Side-chain edits to an antibody Fv directed at MlaB

The surface covered by the binder consists mainly of β-strands and neighbouring loops, with a helical patch alongside, and mixes aromatic, polar and acidic side chains. It belongs to MlaB, a protein of the intermembrane phospholipid transport system of Haemophilus influenzae.

Target sequence: MLNWDLQKNNDKITLFLFGELSRSTLLPMWQQRGVFLSASTLDKTIVEWNLSDLQHIDSAGFAALCDFLRECQKLNKTVRLVYPPKQLLTLADLFGLSDWIANFI

Starting Fv: VH: EVQLVQSGAEVKKPGESLKISCKGSGYSFTSRYQGWVRQMPGKGLEWMGIINFDRLLARYSPSFQGQVTISADKSITTAYLQWSSLKASDTAMYYCARTNGKLNLRNFDLWGQGTLVTVSS VL: DIVMTQTPLSSPVTLGQPASISCRSSQSLLYLLNNNGLSWLQQRPGQPPRLLIYEVSKPASGVPDRFSGSGAGTDFTLKISRVEAEDVGVYYCMQPRPPGSTFGGGTKVEIK

A model of the two together, with the target as the first chain:
Amino acid sequence: MLNWDLQKNNDKITLFLFGELSRSTLLPMWQQRGVFLSASTLDKTIVEWNLSDLQHIDSAGFAALCDFLRECQKLNKTVRLVYPPKQLLTLADLFGLSDWIANFI
Amino acid sequence: EVQLVQSGAEVKKPGESLKISCKGSGYSFTSRYQGWVRQMPGKGLEWMGIINFDRLLARYSPSFQGQVTISADKSITTAYLQWSSLKASDTAMYYCARTNGKLNLRNFDLWGQGTLVTVSS
Amino acid sequence: DIVMTQTPLSSPVTLGQPASISCRSSQSLLYLLNNNGLSWLQQRPGQPPRLLIYEVSKPASGVPDRFSGSGAGTDFTLKISRVEAEDVGVYYCMQPRPPGSTFGGGTKVEIK
């Protein structure tokens, strides 16, 4: 019950997450991360993660998302996180990462 | 029966507010989206926006951002389209539609009957 | 936004003959993970739209087998193998990607 999508515009790349990002759903996306996080795929300076359709996230999903965000930073991208669900913000606080997550909002 | 039933036709004057509705029935609304589509007289379809019943967060086409408000009442499985101040150019047929399958935005598999909105002096 | 361009704008067809409708996107709809999800809608005169084809080539429930979809990337086609009187209407392609899913401008199919 996880779907994701990548859209390129003139000035940014947007990754959309739909449904549930959790230990039970994340594996297919995780296995494809070398493709959607590659420099050839991320060929704009702005990379935005749109979470408006993310309905559930657990600690494993949060860890995976954090890894994705860090990989985008390693590629020298301006990383944005838009429409984070409350559950993500709660997990960020629980793991002491609220300030780091806030840098993307 | 599986259906989307929209509120009736409206005749309004410029500057008036309006809220039209779309009630779904006969199916599970969990993890589904309801969207709104405008069809101006003699013209094609325009995607306006969607909302899901879980997060109640609406998403809009850039052309409609700030022009309308999409909202929903989960308890009665009803989505709404709302204008604070109508213009004559808002004269159109407005369809609601639901997505095909869970968490899938690409397939409007069920459509309401349409609500004709006429805005004239 | 992704612009969807349909051709022709109007397709008058002799009853029983084929029709072919083209849709072109301004960006590839072939995405990394399986999101080649172009849809086709049919709008008969005086009726709301109905889903005809989803995921490029999959027929919706109750759609006759004379309708077929194909394509990839930026170029997509809806074919009607033998046009019937009930097929009169306007056909729209739709790309489903938020934030702004978009429709093509429509193709009117009519009997000449």

All structures and binding changes described here are predictions of a computational model, not experimental observations. Residues are numbered sequentially along each chain, not by an antibody scheme. Binder residues are marked heavy or light, and unmarked residues belong to MlaB. Each step edits the baseline, the best design up to that point.

Step 1. Light L33M changes a CDR-L1 leucine whose contacts are unknown, because the starting design cannot be placed reliably on MlaB. Computed binding goes up, and the edit enters the baseline. The methionine has no consistent partner on the target, so direct contacts do not explain the gain.

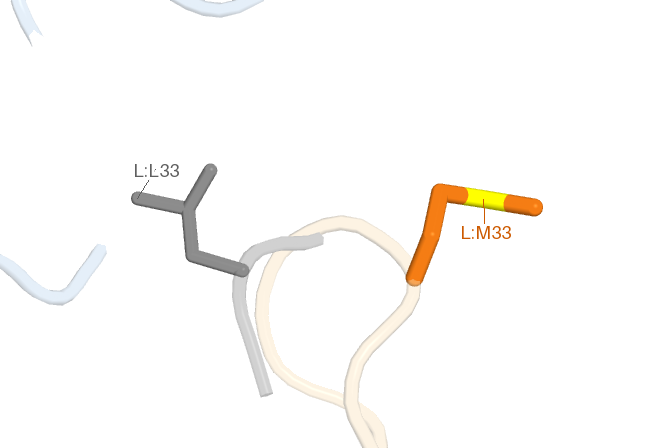
Light L33M, with the old binder laid onto the new pose, the old side chain gray and the new one orange; target residues, blue in close-ups, are too distant to be drawn here. In every panel, a dashed line is a polar contact in that particular model; only those that persist from model to model count as bonds in the text.

Step 2. Heavy Y33E replaces a CDR-H1 tyrosine that lies against D53 and hydrogen-bonds to it. The variant ranks about the same and is not kept. Glutamate puts a negative charge near the acidic D53. New contacts elsewhere, including a hydrogen bond from heavy N104 to N3, may offset the expected repulsion.

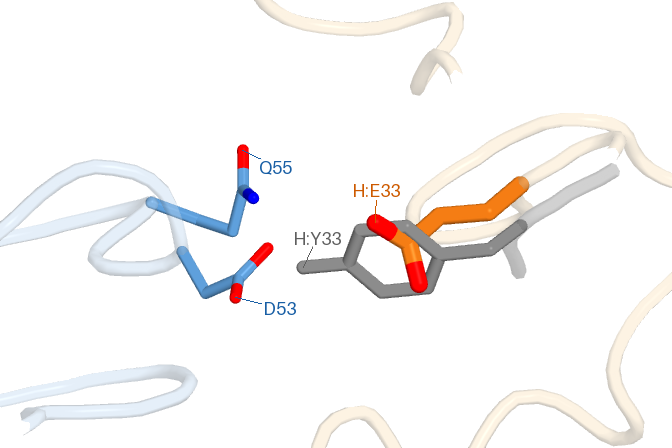
Heavy Y33E with target residues D53 and Q55.

Step 3. Heavy R55F exchanges a CDR-H2 arginine that hydrogen-bonds to the backbone of L51, S52, L54 and Y83 and rests against S52, Q55 and P85. Computed binding goes down sharply, and the baseline stands. The model no longer settles on a convincing complex, probably because a phenyl ring cannot donate the hydrogen bonds that tie the arginine to two target loops.

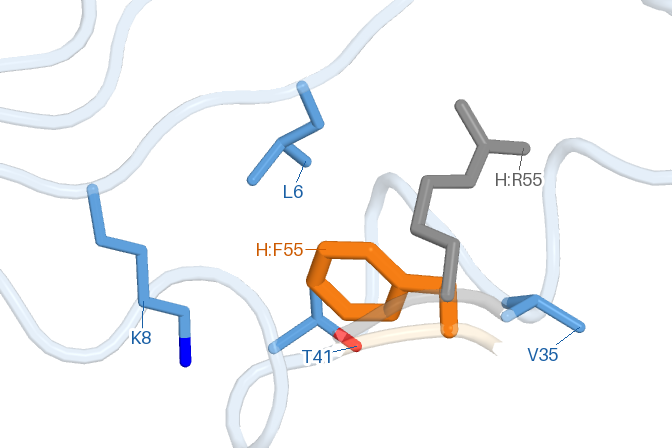
Heavy R55F, with the old binder laid onto the new pose and target residues L6, K8, V35 and T41.

Step 4. Heavy L103M alters a CDR-H3 leucine in contact with F18. Computed binding is essentially unchanged, so leucine stays. Methionine lies against G19 and Q55, and its backbone bonds to N3. Other contacts form, but the salt bridge from heavy R106 to D53 is lost, suggesting an even trade.

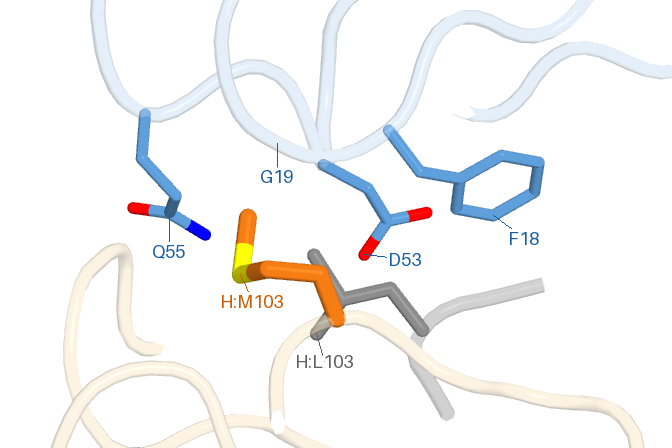
Heavy L103M with target residues F18, G19, D53 and Q55.

Step 5. Light Y31L substitutes a CDR-L1 tyrosine that sits against D5. It ranks about level with the baseline and is set aside. Leucine touches D5 as well, so this contact does not appear to need a ring or a hydroxyl.

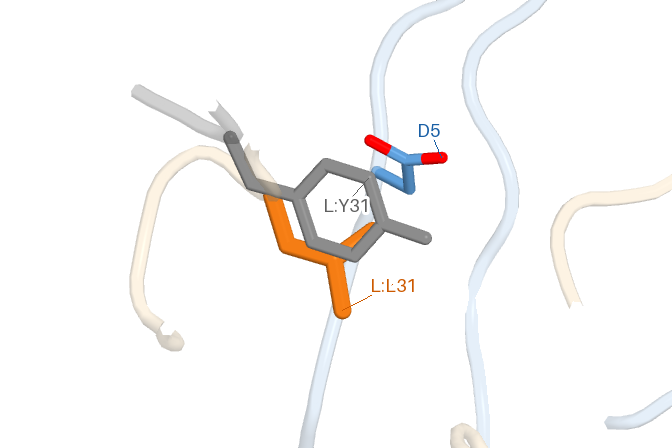
Light Y31L with target residue D5.

Step 6. Light P99S replaces a CDR-L3 proline that only grazes Q7. The edit is expected neither to help nor to hurt and is not carried forward. Serine hydrogen-bonds to Q7, but light P98 loses its backbone bond to that residue and light R97 its salt bridge with D5. Gains and losses plausibly cancel.

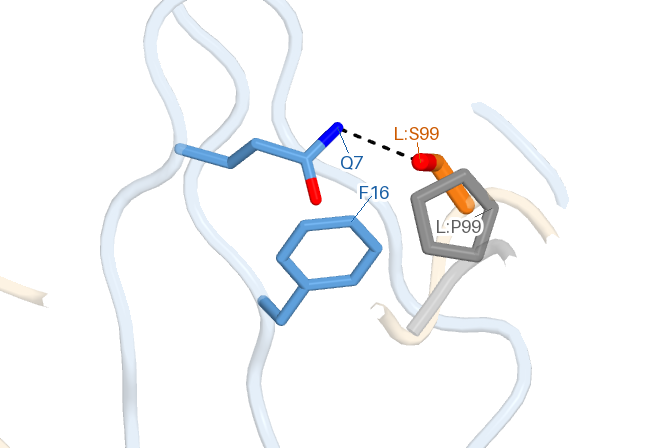
Light P99S with target residues Q7 and F16.

Step 7. Heavy R59N shortens a CDR-H2 side chain that touches S52 and hydrogen-bonds to it. Computed binding probably goes down, and arginine is retained. Asparagine still bonds to S52, but heavy R55 loses its bond to the Y83 backbone and light P98 leaves F16. New light-chain contacts with K8 and N9 suggest that the Fv shifts, perhaps unfavourably.

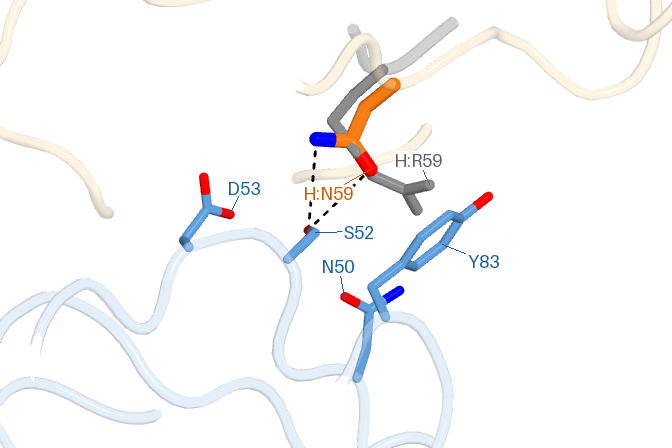
Heavy R59N with target residues N50, S52, D53 and Y83.

Step 8. Light L32K changes a CDR-L1 leucine that makes only glancing contact with W4, Q32 and V35. The ranking hardly moves, and the baseline is unchanged. Lysine lies along N3 and W4 and hydrogen-bonds to N3. The cost of drawing a charged group out of water may absorb that benefit.

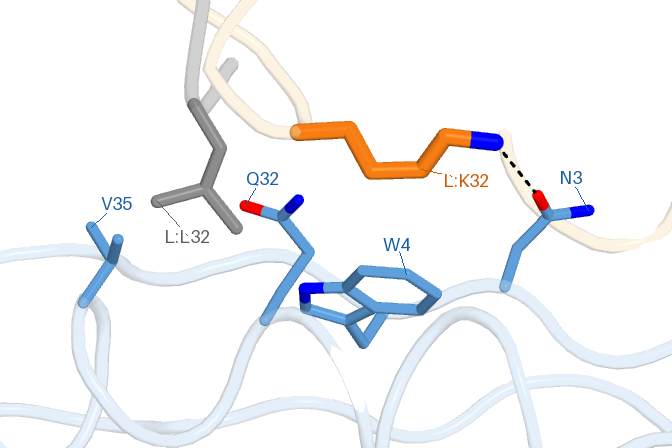
Light L32K with target residues N3, W4, Q32 and V35.

Step 9. Light M33S replaces the methionine from step 1, which has no lasting contact with MlaB. The variant ranks better and becomes the baseline. Serine nestles against N3 and W4, hydrogen-bonds to N3 and the W4 backbone, and pairs its own backbone with that of W4. Light L32 gains a backbone bond to W4 too. A small polar residue likely lets CDR-L1 come close enough to pair with this strand.

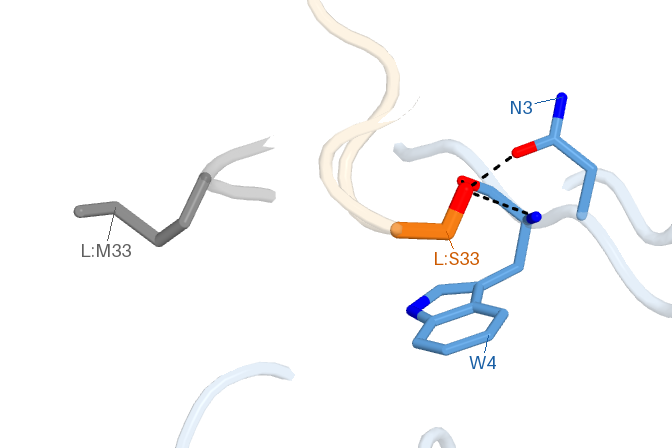
Light M33S, with the old binder laid onto the new pose and target residues N3 and W4.

Step 10. Heavy R55I edits the arginine that bonds to the backbone of L51, S52, L54 and Y83 and touches S52 and P85. It is expected to hurt greatly and is discarded. No dependable binding arrangement emerges. Isoleucine is short, branched and nonpolar, and presumably can neither reach nor satisfy those backbone groups.

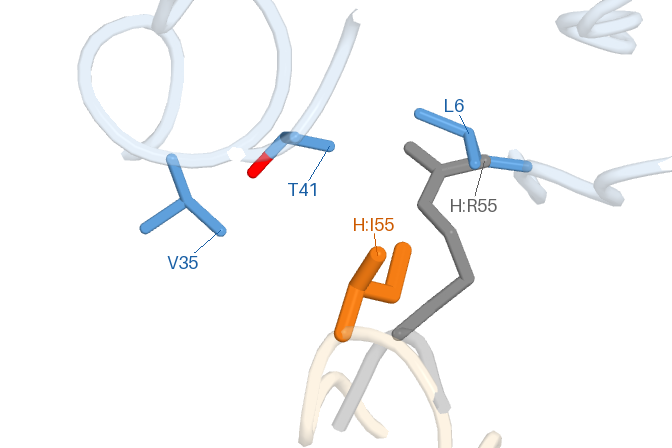
Heavy R55I, with the old binder laid onto the new pose and target residues L6, V35 and T41.

Step 11. Heavy R59M replaces the arginine whose contact in this baseline is a hydrogen bond to S52. The variant ranks far worse, leaving the baseline in place. The position of the Fv on MlaB becomes uncertain. Methionine keeps much of arginine's length but lacks its charged, hydrogen-donating tip, which suggests that length alone is insufficient.

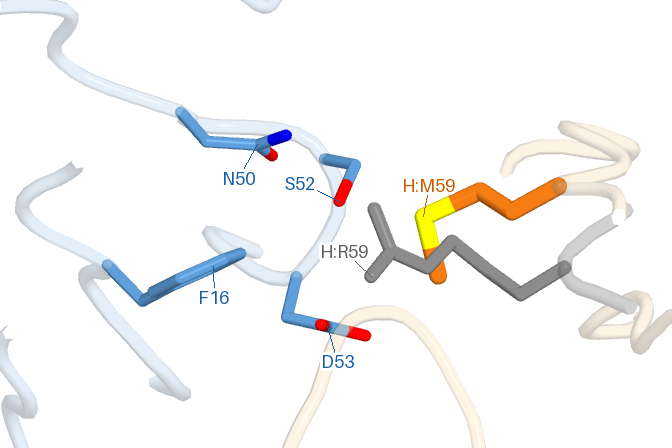
Heavy R59M with target residues F16, N50, S52 and D53.

Step 12. Light S33Y exchanges the serine that hydrogen-bonds to N3 and the W4 backbone. Computed binding goes down steeply, and serine stays. Tyrosine touches W4, Q32 and V35 and bonds to Q32, but neither it nor light L32 pairs with the W4 backbone. The bulky ring probably holds the loop off the strand, a loss its new contacts do not repay.

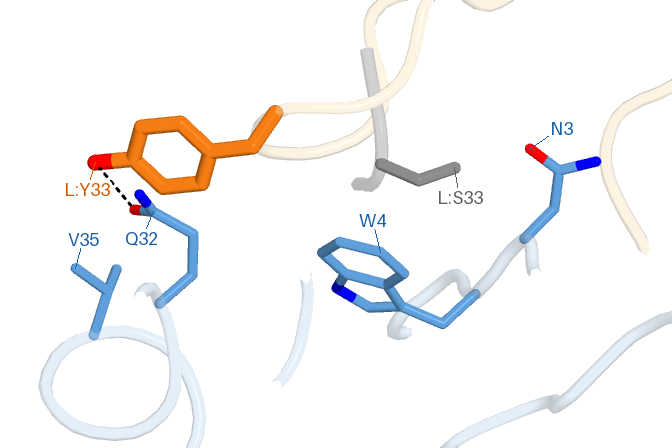
Light S33Y with target residues N3, W4, Q32 and V35.

Step 13. Light L32V alters a leucine that now lies against W4, D5, L6 and F36 and bonds through its backbone to W4 and D5. The design ranks worse and is dropped. Valine keeps the packing with W4, D5 and L6 but loses F36 and those hydrogen bonds, while light S33 loses its bond to N3. A shorter side chain that branches near the backbone may disturb the strand pairing, which had not yet formed when lysine was tolerated here.

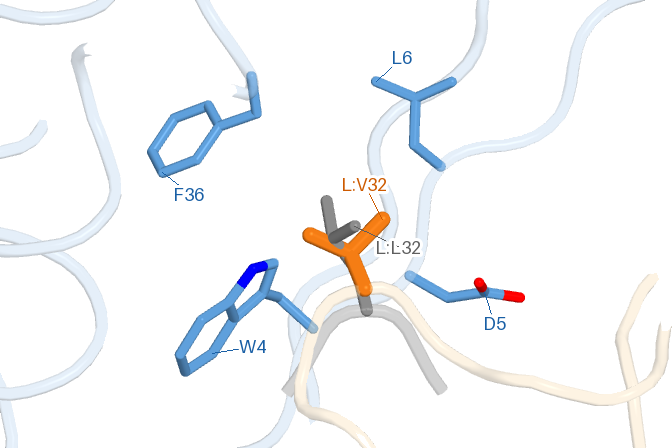
Light L32V with target residues W4, D5, L6 and F36.

Step 14. Heavy R59Y puts an aromatic residue in place of the arginine bonded to S52. This is expected to hurt severely, and the baseline is retained. Tyrosine touches S52 and bonds to its backbone, while heavy R55 loses its packing there and light L32 leaves F36. Together with steps 7 and 11, this suggests that a hydrogen bond to S52 is not enough, and that arginine's charge or shape also matters.

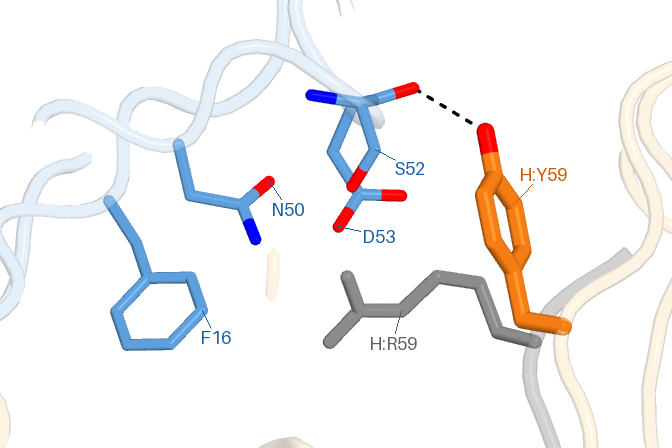
Heavy R59Y with target residues F16, N50, S52 and D53.

Step 15. Heavy Y33K replaces the tyrosine that now hydrogen-bonds to D53 and Q55. Computed binding goes up, and the edit joins the baseline. Lysine forms a salt bridge with D53, and heavy L103 gains a backbone bond to N3. Charge complementarity is the likely benefit, although glutamate's neutral result on an earlier baseline suggests that charge is not the only factor.

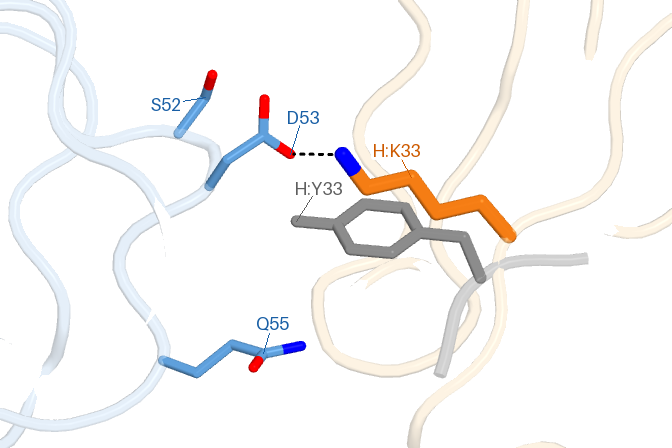
Heavy Y33K with target residues S52, D53 and Q55.

Step 16. Heavy R55Y changes the arginine whose backbone partners now include P84 alongside L51, S52, L54 and Y83. The variant ranks far worse and is not adopted. The model finds no trustworthy placement for it. A lone hydroxyl apparently cannot stand in for a guanidinium group, which can donate to several carbonyls at once.

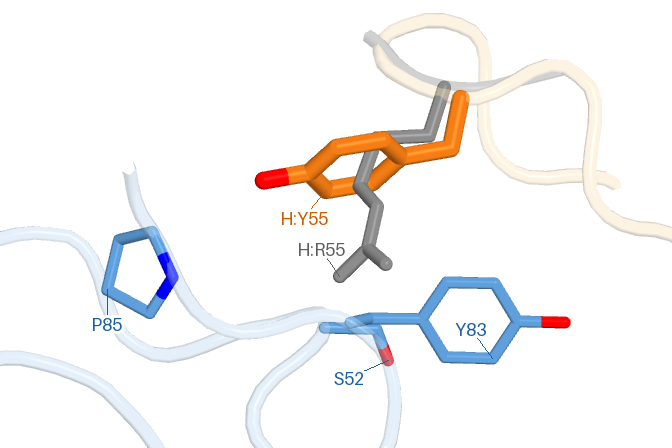
Heavy R55Y, with the old binder laid onto the new pose and target residues S52, Y83 and P85.

The best design is that of step 15, which differs from the start by heavy Y33K + light L33S. It ranks far better than the starting Fv, and its interface is predicted with moderate confidence.

Final Fv: VH: EVQLVQSGAEVKKPGESLKISCKGSGYSFTSRKQGWVRQMPGKGLEWMGIINFDRLLARYSPSFQGQVTISADKSITTAYLQWSSLKASDTAMYYCARTNGKLNLRNFDLWGQGTLVTVSS VL: DIVMTQTPLSSPVTLGQPASISCRSSQSLLYLSNNNGLSWLQQRPGQPPRLLIYEVSKPASGVPDRFSGSGAGTDFTLKISRVEAEDVGVYYCMQPRPPGSTFGGGTKVEIK

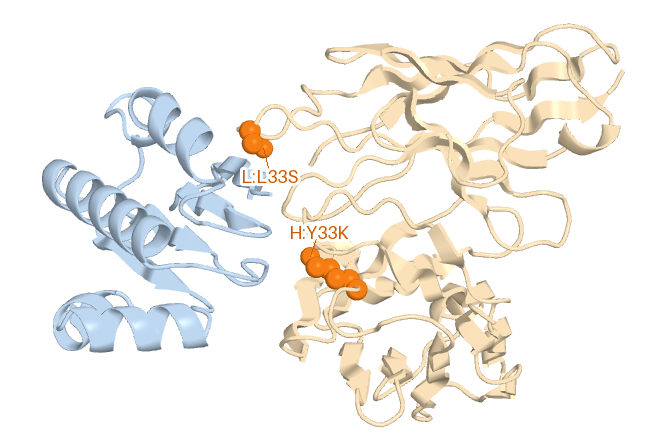
The whole final complex, with MlaB pale blue, the binder pale orange and the side chains of heavy Y33K + light L33S as orange spheres.

The predictions favour a binder that holds two parts of this surface. At the loops around S52 and Y83, they call for arginine at heavy 55 to bond to the target backbone, arginine at heavy 59 beside S52, and lysine at heavy 33 opposite D53. At the N-terminal strand, they favour a small polar serine at light 33 and leucine at light 32, both paired with the W4 backbone. Light R97 adds a salt bridge with D5, though it is not tested directly. Heavy 103, light 31 and light 99 each tolerate the one alternative tried, without predicted gain.

The edits to avoid are nonpolar or aromatic replacements for either CDR-H2 arginine, probably asparagine at heavy 59, a bulky residue at light 33, and valine at light 32. In these models, extra side-chain contacts do not make up for lost hydrogen bonds to the backbone of MlaB.